Biochemist: Which surface of the mRNA interferase MazF3 does this 89-residue minibinder cover?

The target sequence is MRPIHIAHLDKTRPVLVLTRELVRPYLTRVTIAPITSTIRGLSTEVPVGASNGLDHDSVVSCDNVVTVPTSTLGRLIGHLLPGQETQLAEAIRAAFDLA

The starting binder is SEAAFLRERPRAVRVGEGARNVSPEVKAIVRRIAEEARRKGVLKESDPKTEWVLVTFEGQSFLVVFKKGTNEVLNLQVLDEESARKLAQ

A model of the two together, with the target as the first chain:
Amino acid sequence: MRPIHIAHLDKTRPVLVLTRELVRPYLTRVTIAPITSTIRGLSTEVPVGASNGLDHDSVVSCDNVVTVPTSTLGRLIGHLLPGQETQLAEAIRAAFDLA
Amino acid sequence: SEAAFLRERPRAVRVGEGARNVSPEVKAIVRRIAEEARRKGVLKESDPKTEWVLVTFEGQSFLVVFKKGTNEVLNLQVLDEESARKLAQ
């Protein structure tokens, strides 16, 4: 299951790692989606919360995917659940207009 | 059976903080599965605030998400064969 880390961007915020775990050790950059408590109800959002180690009901925002240096990632917060991985696939398909 | 009852639901069961309209029957079933998870389950993840325990109950695989250091269930996932296989690795 995909991990959730603190990320040291312009602000410290939680992020979901999108880069496949199998290849992450070989890469110097990682693709992430930000997690925000600003919930808009979009099909491109994945609900996350206490079950994922977060303090507040939040969403993974698949419209704001970014690739950053691996050193941007801080400590582990938690992971997605199996049911949320399914929701993530649907949200990514919606965000990129895929079939 | 109790496992069959949860299998027939279309979504993962959310039972912890933020859960709404969880019936007493569902809560009782989740409690029994969580007890089995503590007796015979396999710890898969120990994140900073949560623990993930894989358990088989009445022939069905479940993932139980506990609040770390407690027996409070935050979530319970009914696993299909693919998810159970991935978690078992």

Structural biologist: It covers the target loop from A50 to D55 and the stretch from I77 to G83, which runs from a strand into a helix, along with M1. The structures and outcomes are all computed, so every statement about binding is a prediction, not a measurement.

Biochemist: The first trial makes the binder substitutions R11->T/L63->W/Q77->W/L79->I. What do they replace?

Structural biologist: L63, Q77 and L79 surround target P82. Q77 also touches target L81 and hydrogen-bonds to the G83 backbone, while R11 grazes target Q87. The set is predicted to impair binding severely, leaving no reliable bound model. Two tryptophans may crowd this patch.

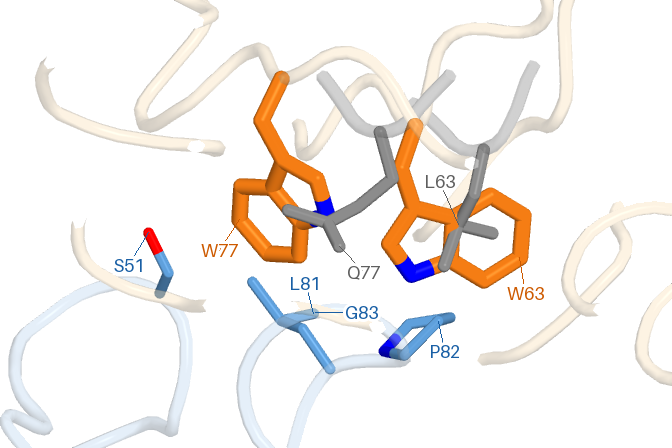
Q77->W/L63->W overlaid on the earlier pose by target S51, L81, P82 and G83, with old side chains gray, new ones orange and target residues blue. Here and below, any dashes link polar atoms that lie close in one sampled model; only those that persist from model to model count as bonds in the text.

Biochemist: What about D47->K/K49->V/L63->M/L87->I?

Structural biologist: In a binder loop, D47 hydrogen-bonds to target H79 and K49 forms a salt bridge with target D55. L63 touches target P82, which L87 only brushes. The predicted loss is large, and the new contacts are uncertain. Reversing one charge and removing another probably disrupts the loop's polar pairings.

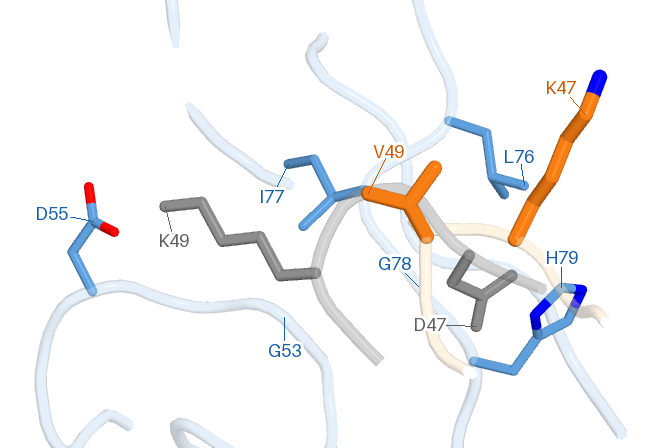
D47->K/K49->V overlaid on the earlier pose, near target D55 and H79.

Biochemist: And E17->P/Q77->D?

Structural biologist: E17 has no lasting target contact, whereas Q77 bonds to the backbone of target G83. The pair is predicted to weaken binding greatly, with no dependable placement. Proline might distort its loop, but the two effects cannot be separated.

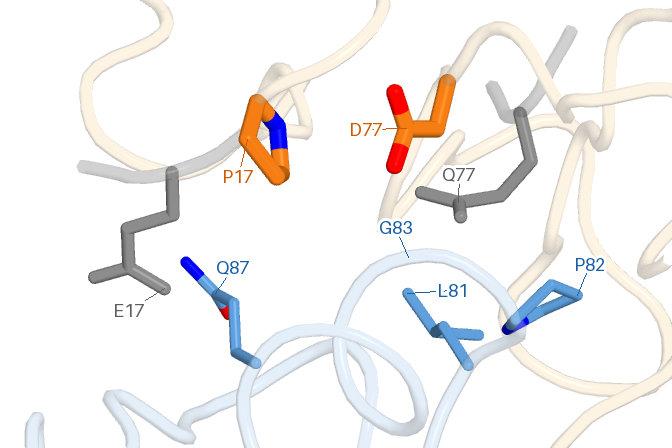
E17->P/Q77->D on the earlier pose, with target L81, P82, G83 and Q87.

Biochemist: How does R11->Y/K49->E/V65->Q/Q77->M fare?

Structural biologist: V65 lies on a strand against target S51 and L81, while R11, K49 and Q77 reach target Q87, D55 and G83, respectively. This is computed to be highly unfavorable. No clear complex emerges, though the glutamate could repel target D55.

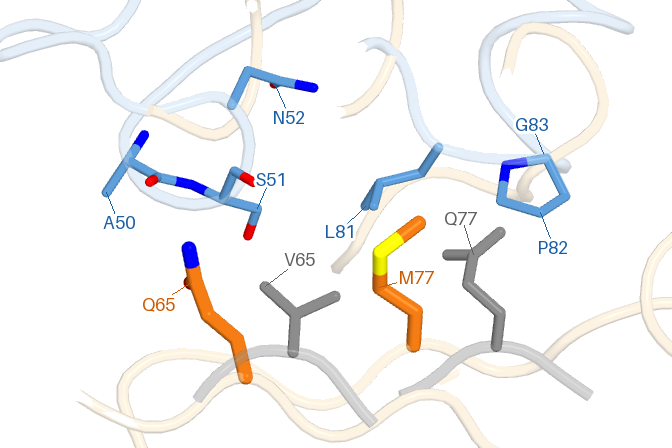
V65->Q/Q77->M on the earlier pose, beside target S51, L81 and G83.

Biochemist: What happens with R11->Y/E45->Y/L74->V/Q77->M?

Structural biologist: Besides R11 and Q77, this replaces E45, which rests on target H79, and L74, which covers target A50 and S51. It brings a large predicted loss without a trustworthy pose. Methionine cannot reproduce glutamine's hydrogen bonding, which may contribute.

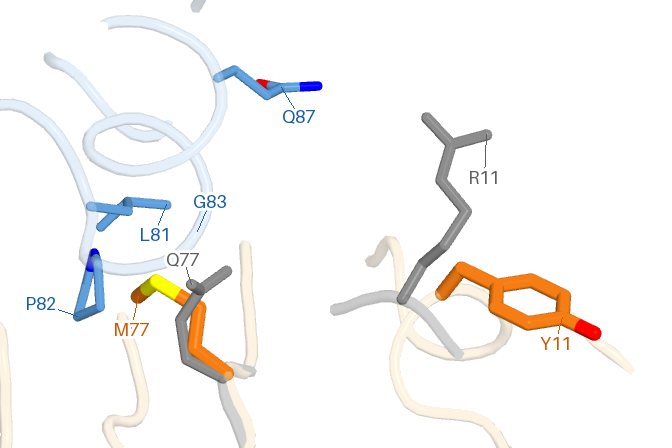
R11->Y/Q77->M on the earlier pose, with target P82, G83 and Q87.

Biochemist: And E45->Y/K49->E/V65->N/Q77->M?

Structural biologist: The original residues meet target H79, D55, L81 and G83, respectively. The combination is predicted to impair binding sharply, and its contacts are unresolved. Charge repulsion and a polar amide beside target L81 are both plausible causes.

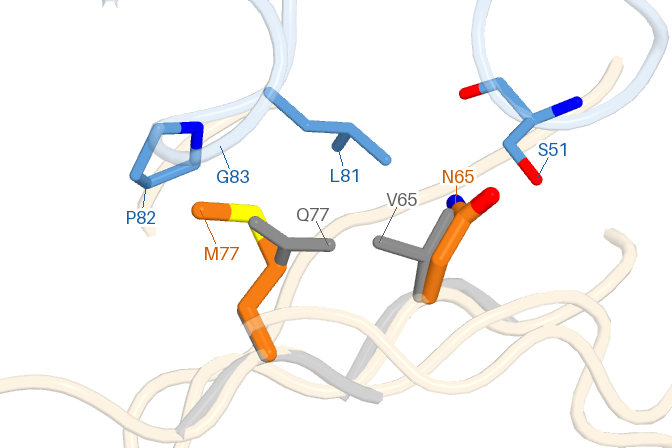
V65->N/Q77->M on the earlier pose, near target S51, L81 and G83.

Biochemist: What of E45->Y/N75->Y/S83->W/L87->V?

Structural biologist: E45 touches target H79 and N75 touches target L81, while S83 and L87, on a binder helix, skim target P82. The result is computed to be very unfavorable, with no settled pose. Three new aromatic rings may be too bulky.

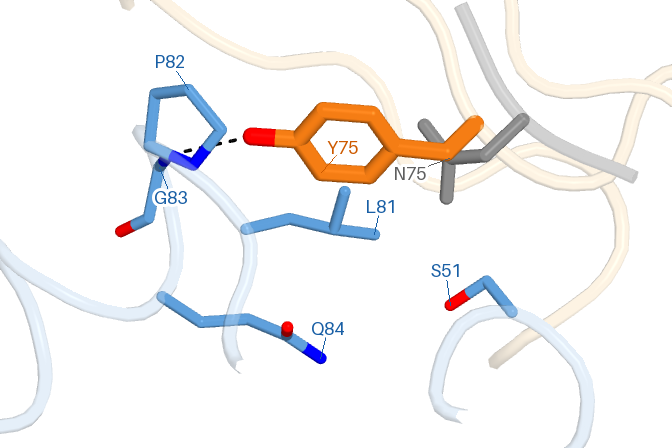
N75->Y with target S51, L81, P82 and Q84.

Biochemist: What does V65->N/L74->V do?

Structural biologist: These strand residues together cover target A50, S51 and L81. Replacing them is predicted to weaken binding greatly. The binder cannot be placed reliably, perhaps because this nonpolar patch becomes smaller and more polar.

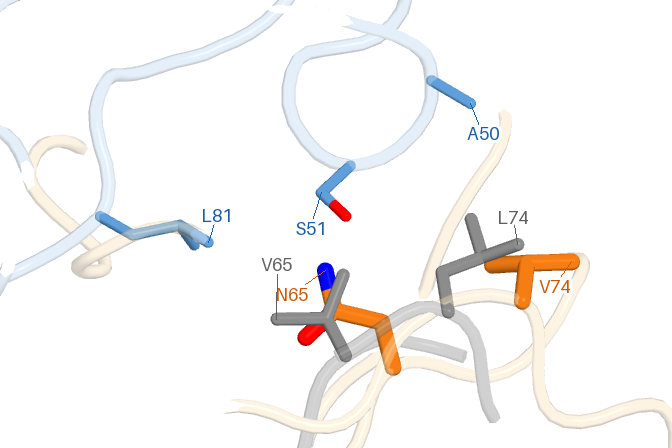
V65->N/L74->V on the earlier pose, facing target A50, S51 and L81.

Biochemist: And L63->V/L74->R?

Structural biologist: L63 sits against target P82, and L74 against target A50 and S51. The predicted loss is again large, with no credible arrangement. Valine may fall short of the proline, and arginine puts a charge against small, uncharged residues.

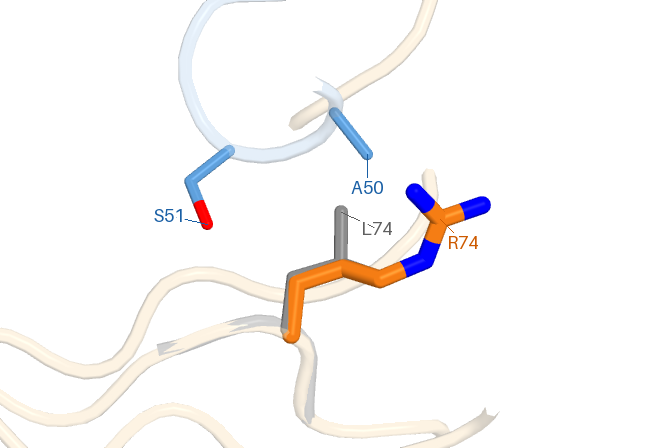
L74->R on the earlier pose, beside target A50 and S51.

Biochemist: How about D47->L/N75->G/Q77->Y/L87->F?

Structural biologist: D47 and Q77 hydrogen-bond to the target backbone, N75 meets target L81, and L87 grazes target M1 and P82. This is predicted to impair binding heavily. The new contacts are unknown, but leucine cannot supply aspartate's hydrogen bonds, and glycine may loosen the strand.

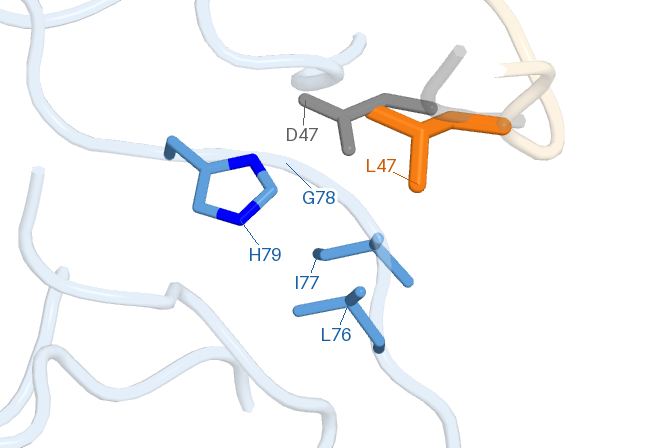
D47->L with target L76, I77, G78 and H79.

Biochemist: What follows from K49->H/W52->L?

Structural biologist: K49 pairs with target D55, and W52 spreads from its strand across target M1, H79, L80 and L81. The change is computed to be strongly unfavorable, yielding no convincing complex. Leucine probably cannot fill the tryptophan's space, and a mostly neutral histidine is a poor salt-bridge partner.

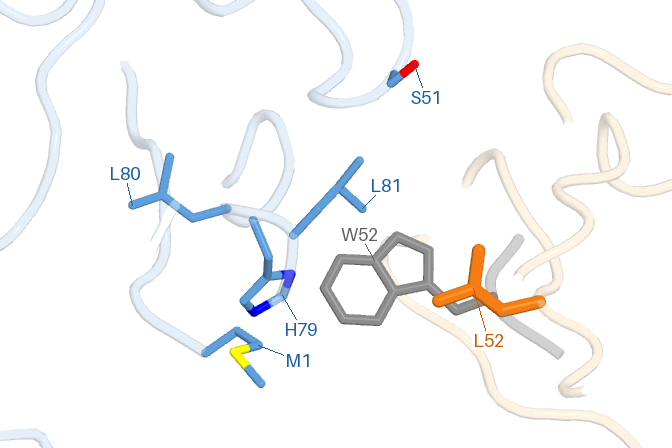
W52->L on the earlier pose, among target M1, H79, L80 and L81.

Biochemist: And E45->F/D47->E/K49->M/L87->N?

Structural biologist: E45 and D47 meet target H79, K49 meets target D55, and L87 is peripheral. There is a large predicted loss, with the pose in doubt. Removing the lysine's charge while lengthening the aspartate may unseat the loop.

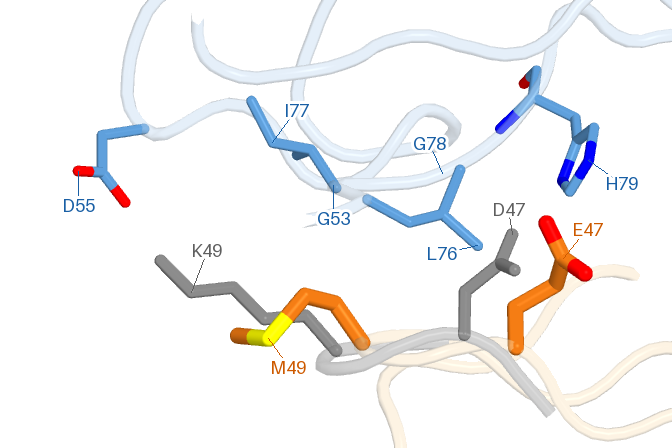
D47->E/K49->M with target G53, D55, G78 and H79.

Biochemist: What about P48->I/N75->S?

Structural biologist: P48 leans on target I77, and N75 on target L81. The pair is predicted to weaken binding severely. There is no firm model to inspect, but proline may hold the loop in shape for its neighbors D47 and K49.

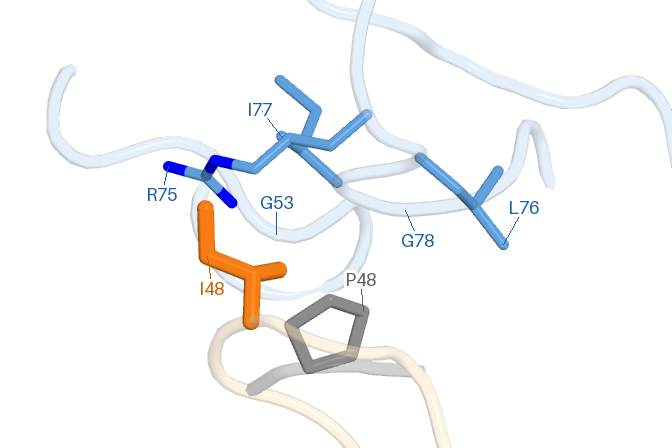
P48->I with target G53, L76, I77 and G78.

Biochemist: How does D47->E/L74->V compare with the running best?

Structural biologist: D47 lies against target G78 and bonds to target H79, while L74 covers target A50 and S51. Although conservative, the pair gives a large predicted loss and no reliable placement. Side-chain length seems to matter at one or both positions.

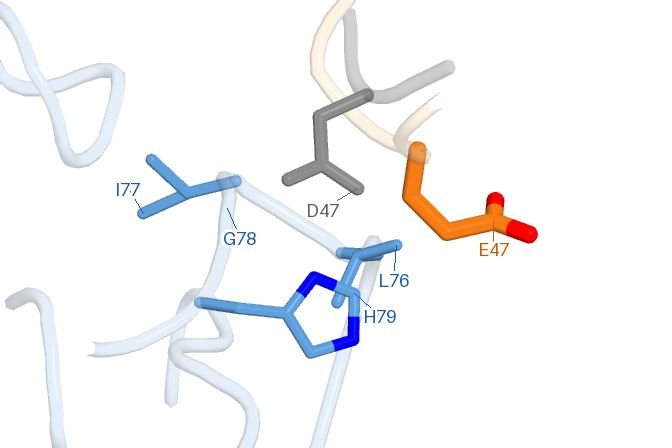
D47->E on the earlier pose, by target I77, G78 and H79.

Biochemist: And P48->M/Q77->N?

Structural biologist: P48 contacts target I77, and Q77 spans target L81 to G83. This is computed to be highly unfavorable, so the starting design remains the running best. Contacts cannot be assigned, though losing the proline may again relax the loop.

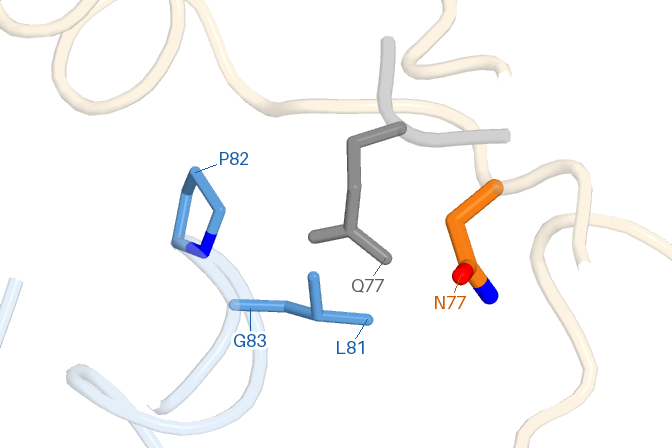
Q77->N on the earlier pose, by target L81, P82 and G83.

Biochemist: What happens with V15->L/L43->P/Q77->D/S83->V?

Structural biologist: V15 and L43 lie in loops without steady target contact. Q77 spans target L81 to G83, and S83 just reaches target P82. The set is predicted to improve binding and becomes the running best.

Binder V83 now packs against target P82. D77 keeps both the contact with that proline and the hydrogen bond to the target G83 backbone, but no longer touches target L81. W52 loses target L80, and L15 and P43 make no steady contact. Valine's nonpolar surface plausibly suits the proline ring, though no substitution is isolated. Since Q77->D also accompanies a predicted loss alongside E17->P, the other substitutions appear to matter.

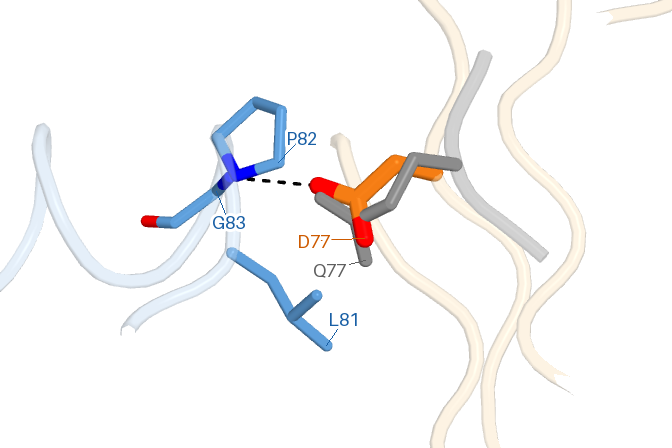
Q77->D with target L81, P82 and G83.

Biochemist: On that background, what does P10->M/K86->S do?

Structural biologist: Neither P10, in a loop, nor K86, in a helix, has a persistent target contact. The pair is predicted to strengthen binding and is carried forward. The new residues have none either, so their contacts do not explain the result.

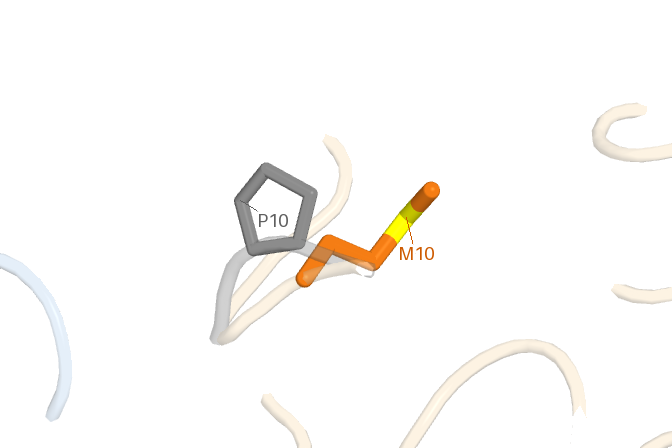
P10->M, with no target residue near enough to be drawn.

Biochemist: Which design is best overall?

Structural biologist: The one carrying P10->M/V15->L/L43->P/Q77->D/S83->V/K86->S, a large predicted gain over the start. Its sequence is SEAAFLRERMRAVRLGEGARNVSPEVKAIVRRIAEEARRKGVPKESDPKTEWVLVTFEGQSFLVVFKKGTNEVLNLDVLDEEVARSLAQ

In its confidently modeled interface, two unchanged binder residues also take part: R11 rests against target T86, and R14 forms a salt bridge with target D57.

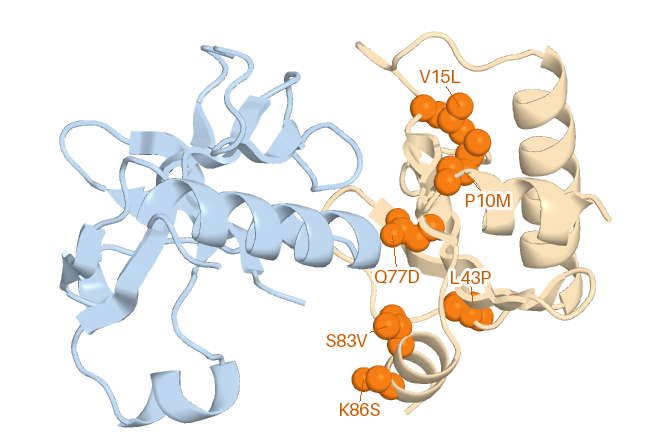
The whole final complex, with the target pale blue, the binder pale orange and side chains that differ from the start as orange spheres.

Biochemist: So what does this target want from a binder?

Structural biologist: The predictions favor a loop with a short acid at binder position 47 for target H79, proline at 48 against target I77, and a positive charge at 49 for target D55. Beside it, they favor a broad aromatic at 52 over target M1, H79 and L81, with V65 and L74 covering target S51 and its surroundings. Around target P82, they favor moderately sized aliphatic residues at binder positions 63, 79 and 83, plus a side chain at 77 that can hydrogen-bond to the target G83 backbone.

They disfavor sets that remove the loop's charges or proline, shrink the nonpolar contacts or make them polar, or crowd target L81 and P82 with extra aromatics. Every trial changes several residues, so each preference is an inference from combinations.